Substitutions in a minibinder against a DUF1439 domain-containing protein

The target is a DUF1439 domain-containing protein from Burkholderiaceae.

Target sequence: MPGNPYSHPGCRQQTDGLATQTPSTRVGRVSRRRWLTMTGAAAVAAGLAACAGLPFGNDYTFSESQLQRALERKFPFDRRVLAVLDVNLSHPRLTLLPDRNRLAVAVDATVTHPLGGAPLTGTLAIDSALAYDPATLSVVLRDPEVETFTIDGLPERWSRQLNAAGALIATQLLQGAPIYTFKPEQLNIGGAIRQPGAITVLAHGVNVKFDTR

Starting binder sequence: SKEEELRIIDIQIGLVDMQIYHARETAKLGYKYDRNGILEVRALLRERKKKVDEEKRKIIEELIFSLNEMLEEA

The two are predicted to dock like this:
């Protein structure tokens, strides 16, 4: 007789049904001006805004769909790379890599030059570990690496230049980028200070364990 | 560091060379590009590379001179 305790509904599932979810004050107003002022890594910090129902247990698991949606909210974005390229990244596709304790993201890349020529299109794929940064209360990317940077129709002899550019994108733009920022009340429950400790990539999500101080 | 700066400049020059290739190929399809502008960017990057390389050399020479002075004290 298998005892099958149902997993309790996650914060994602029930925020869809709560009336407080609808008080998105002036959602349309925040899109243009705040997007323009939120350049760089700071814009990523709001991506996984934790729902209510903060865990009383010793861990919390972000689902794959929560992580995917958070990534989708950060794209598309544009970046001038190395002062010589304009790069637009879009359509993030998350893959969890539990065997390596990493996550991977593939994005569509459009490369344009301010001095002309046709746009170049392709795919940038990276993978990264996760770590907690106590200075920002954030789960951040740690040691990002380029898996591939492929441009459609470009001869293979340019692969060295592409891989070099992709590596700089990974290290200069993604190292330390936040994917989720805890609110202080999530770390202080009933007077007990809880700090994120071990971060484990699972087949279906990312688990964060909390250490009691 | 000057060595990291030189690596970044080399990557920039390589990307400009790729841009030149691609711009020439797509010009066959009717896309316009500023050939002289791209060549000027490459020339500026090559000039910056020479300047940074000279600065690195001067730092090394000063370090060697200072070390030799310290060793003569002994």
């Amino acid at each position: 007789m298998p005892g099958n305790p149902y997993s309790h509904p996650g914060c994602r599932q029930q925020t869809d049904g709560l009336a407080t979810q609808t008080p998105s004050t002036r959602v349309g107003r925040v899109s243009r001006r705040r997007w323009l002022t939120m350049t760089g890594a700071a814009a990523v910090a709001a991506g996984l805004a934790a729902c209510a129902g903060l865990p009383f247990g010793n861990d919390y698991t972000f689902s794959e769909s929560q992580l995917q949606r958070a990534l989708e909210r950060k794209f598309p974005f544009d970046r001038r790379v190395l002062a010589v390229l304009d790069v637009n990244l879009s359509h993030p596709r998350l893959t969890l890599l539990p065997d390596r304790n990493r996550l991977a993201v593939a994005v569509d890349a459009t490369v344009t030059h301010p001095l002309g020529g046709a746009p170049l299109t392709g795919t940038l794929a990276i993978d990264s570990a996760l770590a907690y940064d106590p200075a920002t209360l954030s789960v951040v990317l740690r040691d990002p690496e380029v898996e591939t940077f492929t441009i459609d129709g470009l001869p293979e002899r340019w692969s060295r230049q592409l891989n070099a550019a992709g590596a700089l994108i990974a290290t200069q733009l993604l190292q330390g980028a936040p994917i989720y920022t805890f609110k202080p009340e999530q770390l202080n429950i009933g007077g007990a200070i809880r700090q994120p400790g071990a971060i484990t990539v699972l087949a279906h999500g990312v688990n964060v364990k909390f250490d009691t101080r | 560091s000057k060595e990291e700066e030189l690596r970044i400049i080399d990557i920039q020059i390589g990307l400009v060379d790729m841009q030149i290739y691609h711009a020439r190929e797509t010009a066959k399809l009717g896309y316009k590009y500023d050939r002289n502008g791209i060549l000027e960017v490459r020339a500026l990057l090559r000039e910056r590379k020479k300047k940074v390389d000279e600065e690195k050399r001067k730092i090394i020479e000063e370090l060697i001179f200072s070390l030799n002075e310290m060793l003569e004290e002994a």

All structures and binding outcomes described here come from a structure prediction model, and none has been measured.

The first trial is N36D, in the binder's second helix, where N36 has no stable contact with the target. With N36D, the binder is expected to bind about as tightly. The aspartate also finds no partner, which probably explains why the added charge matters little. The starting design remains the incumbent.

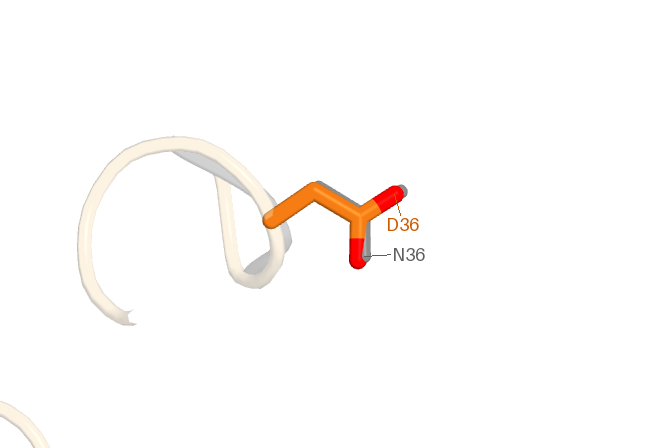
N36D, with no target residue near enough to draw; close-ups show the old side chain in gray, the new in orange and target residues in blue. Each close-up shows one of several predicted models, with close polar atoms joined by dashes; only those that persist from model to model count as bonds in the text.

Trial 2 makes L15Q/Q19A in the first helix. Binder L15 lies against target V84, L85, Q161 and A165, and Q19 against target H113. It would seem that the pair leaves predicted affinity far higher, and both substitutions enter the incumbent. Q15 keeps only V84 and L85, while A19 touches target L115 as well as H113. Binder I8, M18 and I20 pick up target L82, L85 and L115 respectively, although binder T26, K32 and Y33 lose contacts with the target's G116 to A118 stretch. The small alanine may let the helix settle closer, but this trial cannot separate the two changes.

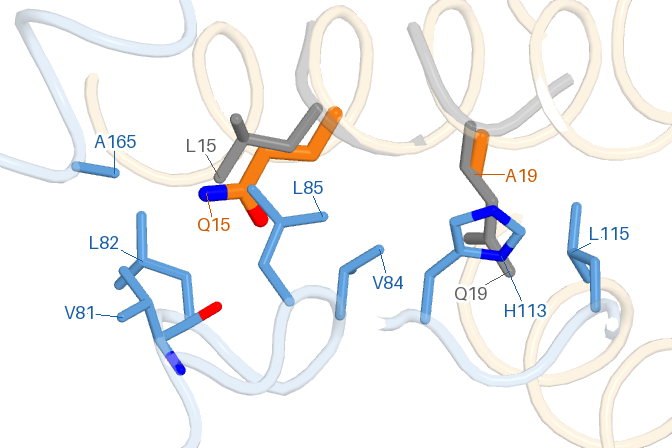
L15Q/Q19A with target V81, L82, V84, L85, H113, L115 and A165.

Trial 3 is Y21Q/D34S. Y21, in the binder's first helix, rests on target L154, P155 and W158, and loop residue D34 makes a backbone-to-backbone hydrogen bond with target L115. For this pair, the model expects binding to hold, and the incumbent stays. Q21 keeps W158 and gains a hydrogen bond to target R157, perhaps offsetting the lost ring contacts. S34 preserves the backbone bond, which needs no particular side-chain group.

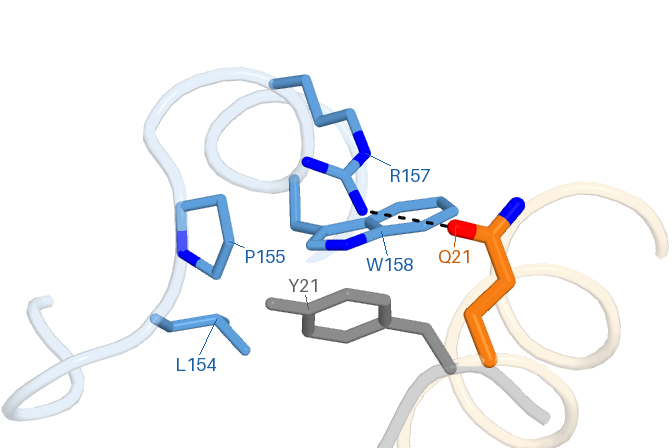
Y21Q with target L154, P155, R157 and W158.

Trial 4 is A19T/G37F. Binder A19 touches target H113 and L115, while G37, in the second helix, only grazes target P114 and L115. With A19T/G37F, the binder is expected to bind far less tightly, so neither is kept. F37 lies against P114 and L115, but T19 loses L115, and binder I20 and V41 lose L115 and P114 respectively. Added bulk at either position may be propping the binder away from this target loop.

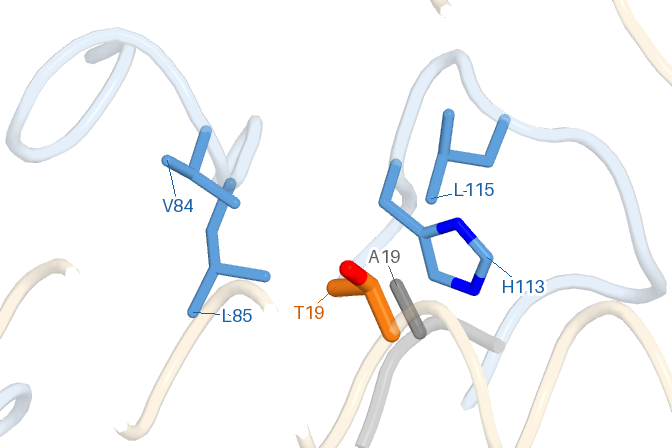
A19T with target V84, L85, H113 and L115.

Trial 5 is A23L/L67Q. A23, in the binder's first helix, brushes target H113, L115 and G116, and L67, in the third, meets L115. It would seem that these substitutions leave predicted affinity far lower, and they are dropped. The model cannot place the variant reliably, so there are no new contacts to read. Leucine may crowd the target loop, or glutamine may deprive L115 of a nonpolar neighbor.

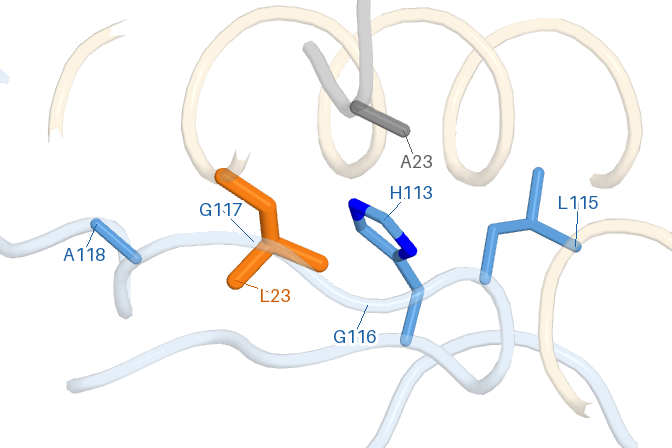
A23L overlaid on the incumbent's pose, with target H113, L115, G116, G117 and A118.

Trial 6 is V16A/A23L, pairing the same change beside the target's L115 loop with one at binder V16, which contacts target V84. For this combination, the model expects binding to fall, and the incumbent stands. A16 scarcely reaches V84. L23 meets L115 and G116, but binder I20 and M70 lose L115, and binder H22 loses its packing against H113. The leucine may displace more than it contributes, though the shortened side chain at 16 could also be responsible.

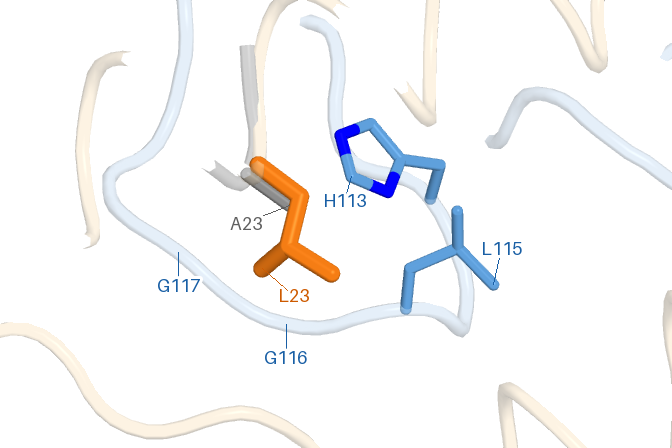
A23L with target H113, L115, G116 and G117.

Trial 7 is A19T/I20Y, at neighboring positions in the first helix. Both old residues touch target L115, and A19 also touches target H113. With A19T/I20Y, the binder is expected to bind much less tightly, and the pair is discarded. No dependable bound structure emerges. Both variants containing A19T fare badly, consistent with a cramped site at 19, but each also enlarges another residue near L115.

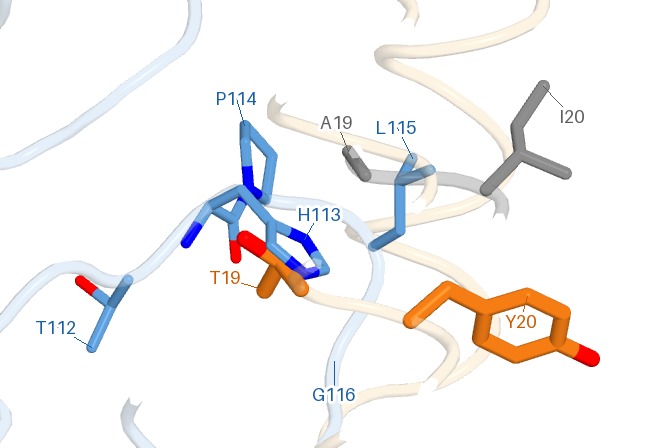
A19T/I20Y overlaid on the incumbent's pose, with target T112, H113, P114, L115 and G116.

Trial 8 is E72K, near the end of the binder's third helix, where E72 has no lasting target contact. It would seem that E72K leaves predicted affinity about where it was, and it is not adopted. The lysine makes no steady contact either, so the charge reversal probably lies too far from the interface to matter.

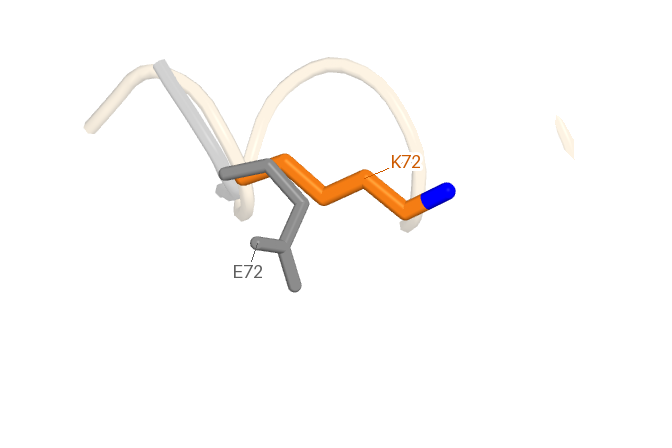
E72K, with no target residue near enough to draw.

Trial 9 is I8L/G37L. I8, early in the first helix, contacts target L82, and binder G37 sits at the edge of target P114 and L115. For I8L/G37L, the model expects binding to hold, leaving the incumbent unchanged. L8 keeps L82 and adds target L168, L37 meets P114, and binder Q15 gains L82. However, binder H22 loses packing against target H113 and A118, and D34 loses its backbone bond to L115. Gains and losses may cancel. Position 37 can apparently take some bulk, at least alongside I8L.

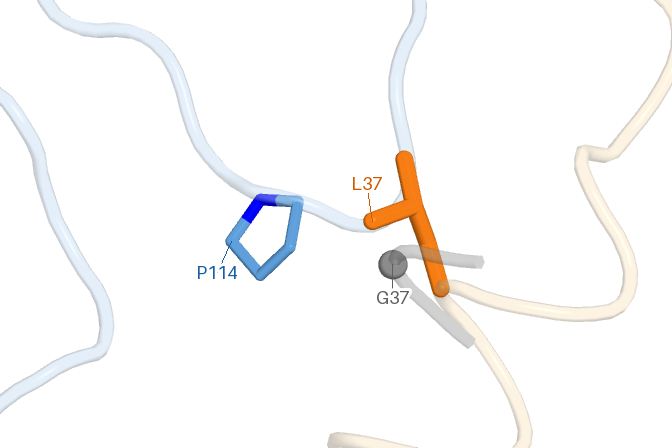
G37L with target P114.

Trial 10 is Y33F/M70Q. Y33, in the binder's loop, is only marginally in contact with target L115, whereas M70, in the third helix, sits against it. With Y33F/M70Q, the binder is expected to bind far less tightly, and neither carries forward. F33 stays marginal, Q70 has no steady contact, and binder L67 also loses L115. Farther away, binder Q15 loses target V84 and H22 loses packing against target H113. Weaker nonpolar cover for L115 is a plausible cause, although loss of the tyrosine hydroxyl could contribute.

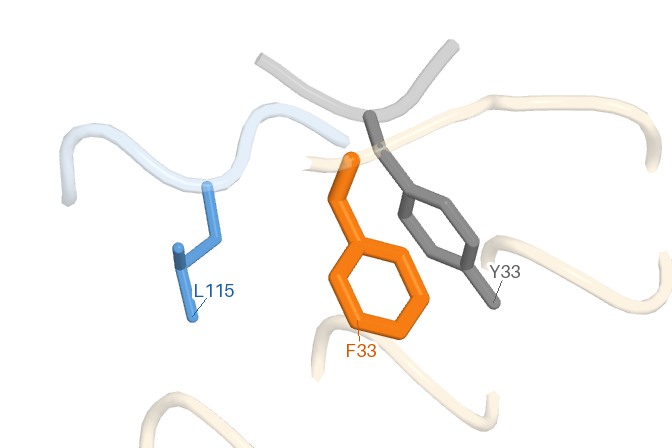
Y33F with target L115.

Trial 11 is D17S/N36D. D17, in the first helix, lies against target W158, and binder N36 has no regular target partner. It would seem that D17S/N36D leaves predicted affinity higher, and both join the incumbent. S17 still touches W158 and D36 remains unpaired. Since N36D alone made little difference in trial 1, D17S is the likelier source. A neutral residue may suit the tryptophan's surroundings better than a carboxylate, but the contacts themselves do not explain the gain.

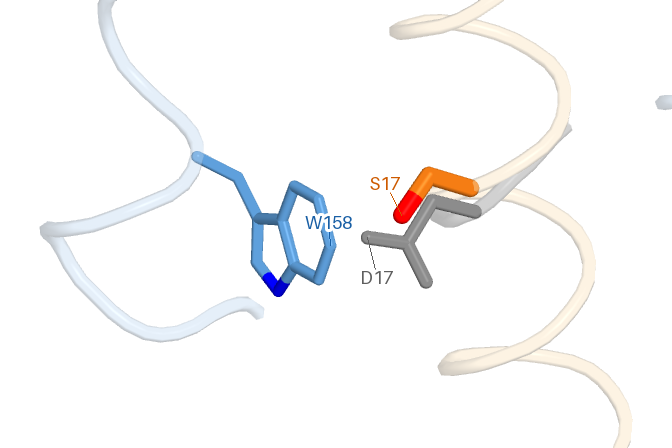
D17S with target W158.

Trial 12 is T26D/Y31F. T26, in the binder's first helix, skims target G117 and A118, and loop residue Y31 rests on both. For T26D/Y31F, the model expects binding to stay about level, so the incumbent is retained. D26 contacts G117 and hydrogen bonds to the A118 backbone, while binder H22 loses packing against A118. F31 keeps both of the tyrosine's partners, suggesting that the ring does the work there.

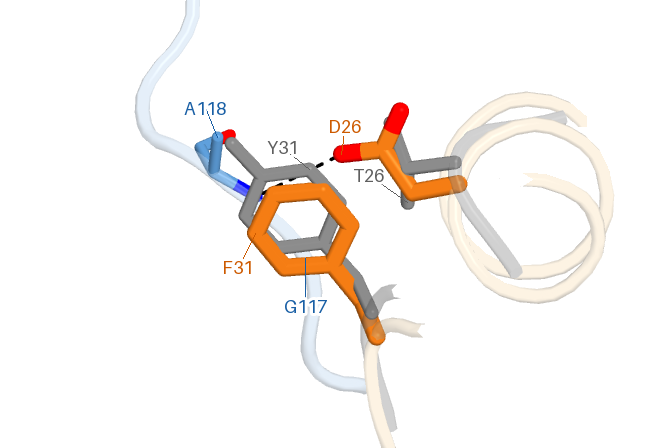
T26D/Y31F with target G117 and A118.

Trial 13 is G14Q/L67F. G14, in the first helix, lightly touches target W158 and Q161, and binder L67 contacts target L115. With these substitutions, the binder is expected to bind much less tightly, and they are set aside. The model finds no trustworthy placement. Glutamine may not fit where glycine lets the helix approach the target, or phenylalanine may be too large beside L115.

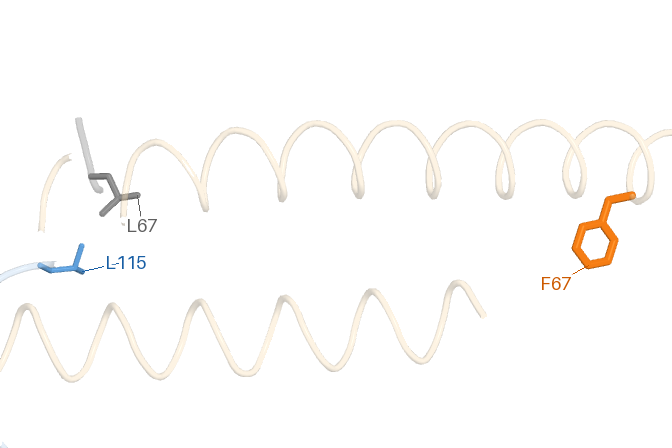
L67F overlaid on the incumbent's pose, with target L115.

Trial 14 is V41M, in the second helix, where V41 contacts target P114 and L115. It would seem that V41M leaves predicted affinity essentially where it was, and the incumbent keeps valine. M41 retains both partners and reaches target V84. The extra contact may only repay the cost of ordering a longer, more flexible side chain.

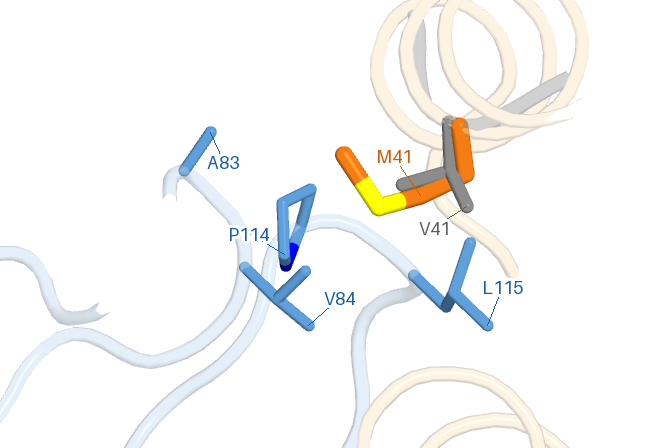
V41M with target A83, V84, P114 and L115.

Trial 15 is Y21K/L44P. Binder Y21 covers target L154, P155 and W158, while L44, in the second helix, just brushes target A83 and V84. For Y21K/L44P, the model expects binding to fall, and neither is kept. K21 retains only W158 and brings a positive charge near target R157, and P44 has no stable contact. The first helix also changes its grip: Q15 and V16 lose V84 and Q12 loses its bond to the target L82 backbone, though Q12 gains A83 and Q15 bonds to the target backbone at V81 and A83. Charge repulsion and a helix distorted by proline are both plausible causes.

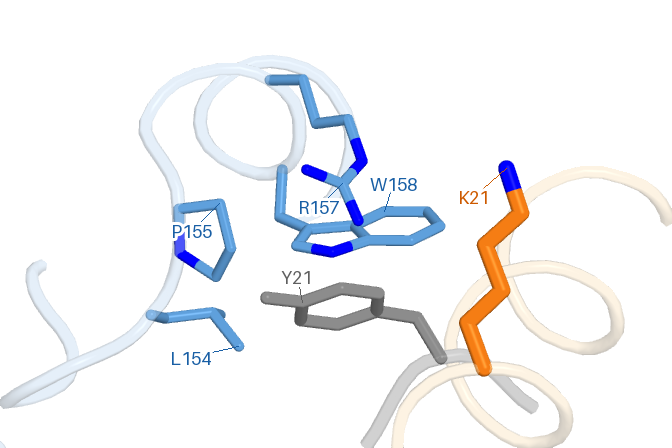
Y21K with target L154, P155, R157 and W158.

Trial 16 is Q15L, restoring the starting residue where binder Q15 touches target V84 and L85. With Q15L, the binder is expected to bind more tightly, and this variant becomes the incumbent. L15 contacts target L82 and Q161 as well as V84 and L85. Binder D10 gains a salt bridge with target R160, while I11 loses target L168 and S17 loses target W158. Leucine probably suits this largely nonpolar patch better than an amide does, which also points to Q19A as the source of the gain in trial 2.

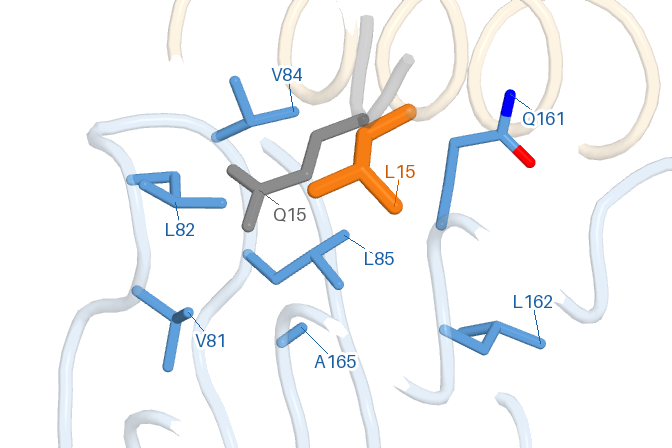
Q15L with target V81, L82, V84, L85, Q161, L162 and A165.

Trial 17 is L15V/D34V. Binder L15 sits among target L82, V84, L85 and Q161, and D34 holds the backbone bond to target L115. It would seem that L15V/D34V leaves predicted affinity far lower, so the incumbent stands. No reliable bound arrangement is found. Valine is shorter than leucine and less suited to a helix, and at 34 its branching could disturb the loop. Either change might be responsible.

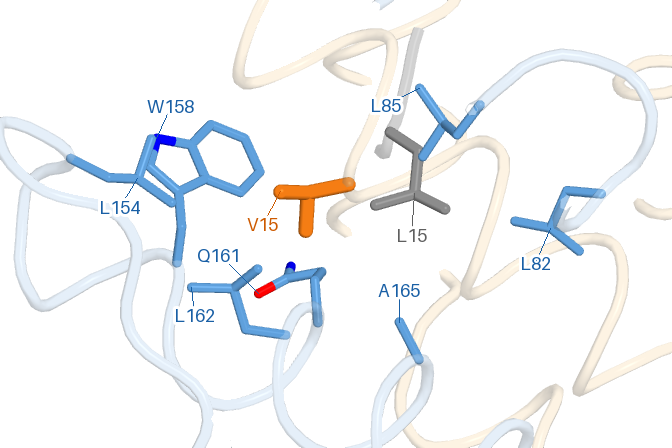
L15V overlaid on the incumbent's pose, with target L82, L85, L154, W158, Q161, L162 and A165.

The best design overall comes from trial 16 and differs from the start by D17S/Q19A/N36D. It is predicted to bind far better than the starting design, with a confidently modelled interface.

Final binder sequence: SKEEELRIIDIQIGLVSMAIYHARETAKLGYKYDRDGILEVRALLRERKKKVDEEKRKIIEELIFSLNEMLEEA

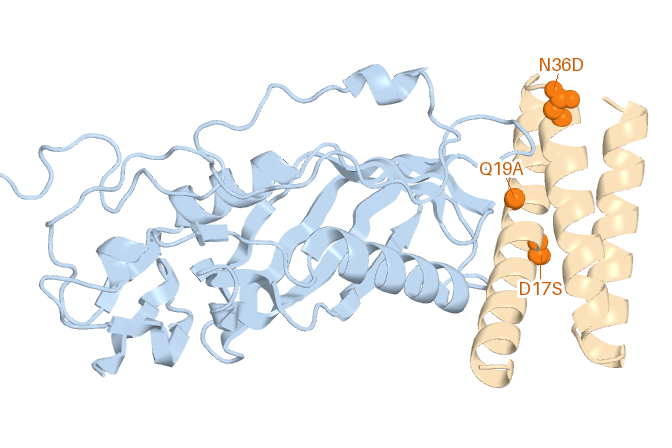
The final complex, with the target in pale blue, the binder in pale orange and the side chains that differ from the start as orange spheres.

Against this target, the predictions favor a first helix that presents nonpolar side chains to two adjoining patches. Binder I11, L15 and V16 cover the patch around target L82, V84 and L85, with leucine preferred to glutamine at 15. Binder M18 and Y21 cover target L154 and W158, and serine appears preferable to aspartate at 17.

The predictions also favor enclosing target L115 with small residues at binder 19 and 23 and larger nonpolar ones at 20, 38, 41, 67 and 70. Binder H22 and an aromatic ring at 31 hold the same target loop around G117 and A118. Polar support comes from binder Q12, H22 and D34, bonding to the target backbone at L82, A118 and L115, and from salt bridges of binder D10 and E40 with target R160 and R80.

The changes to avoid are less certain, because every losing variant carries two substitutions. The predictions lean against added bulk at binder 14, 19, 20 and 23, polar residues at 67 and 70, shorter side chains at 15 and 16, a positive charge facing target R157, and proline in the second helix. Charge changes at binder 36 and 72 appear to be tolerated.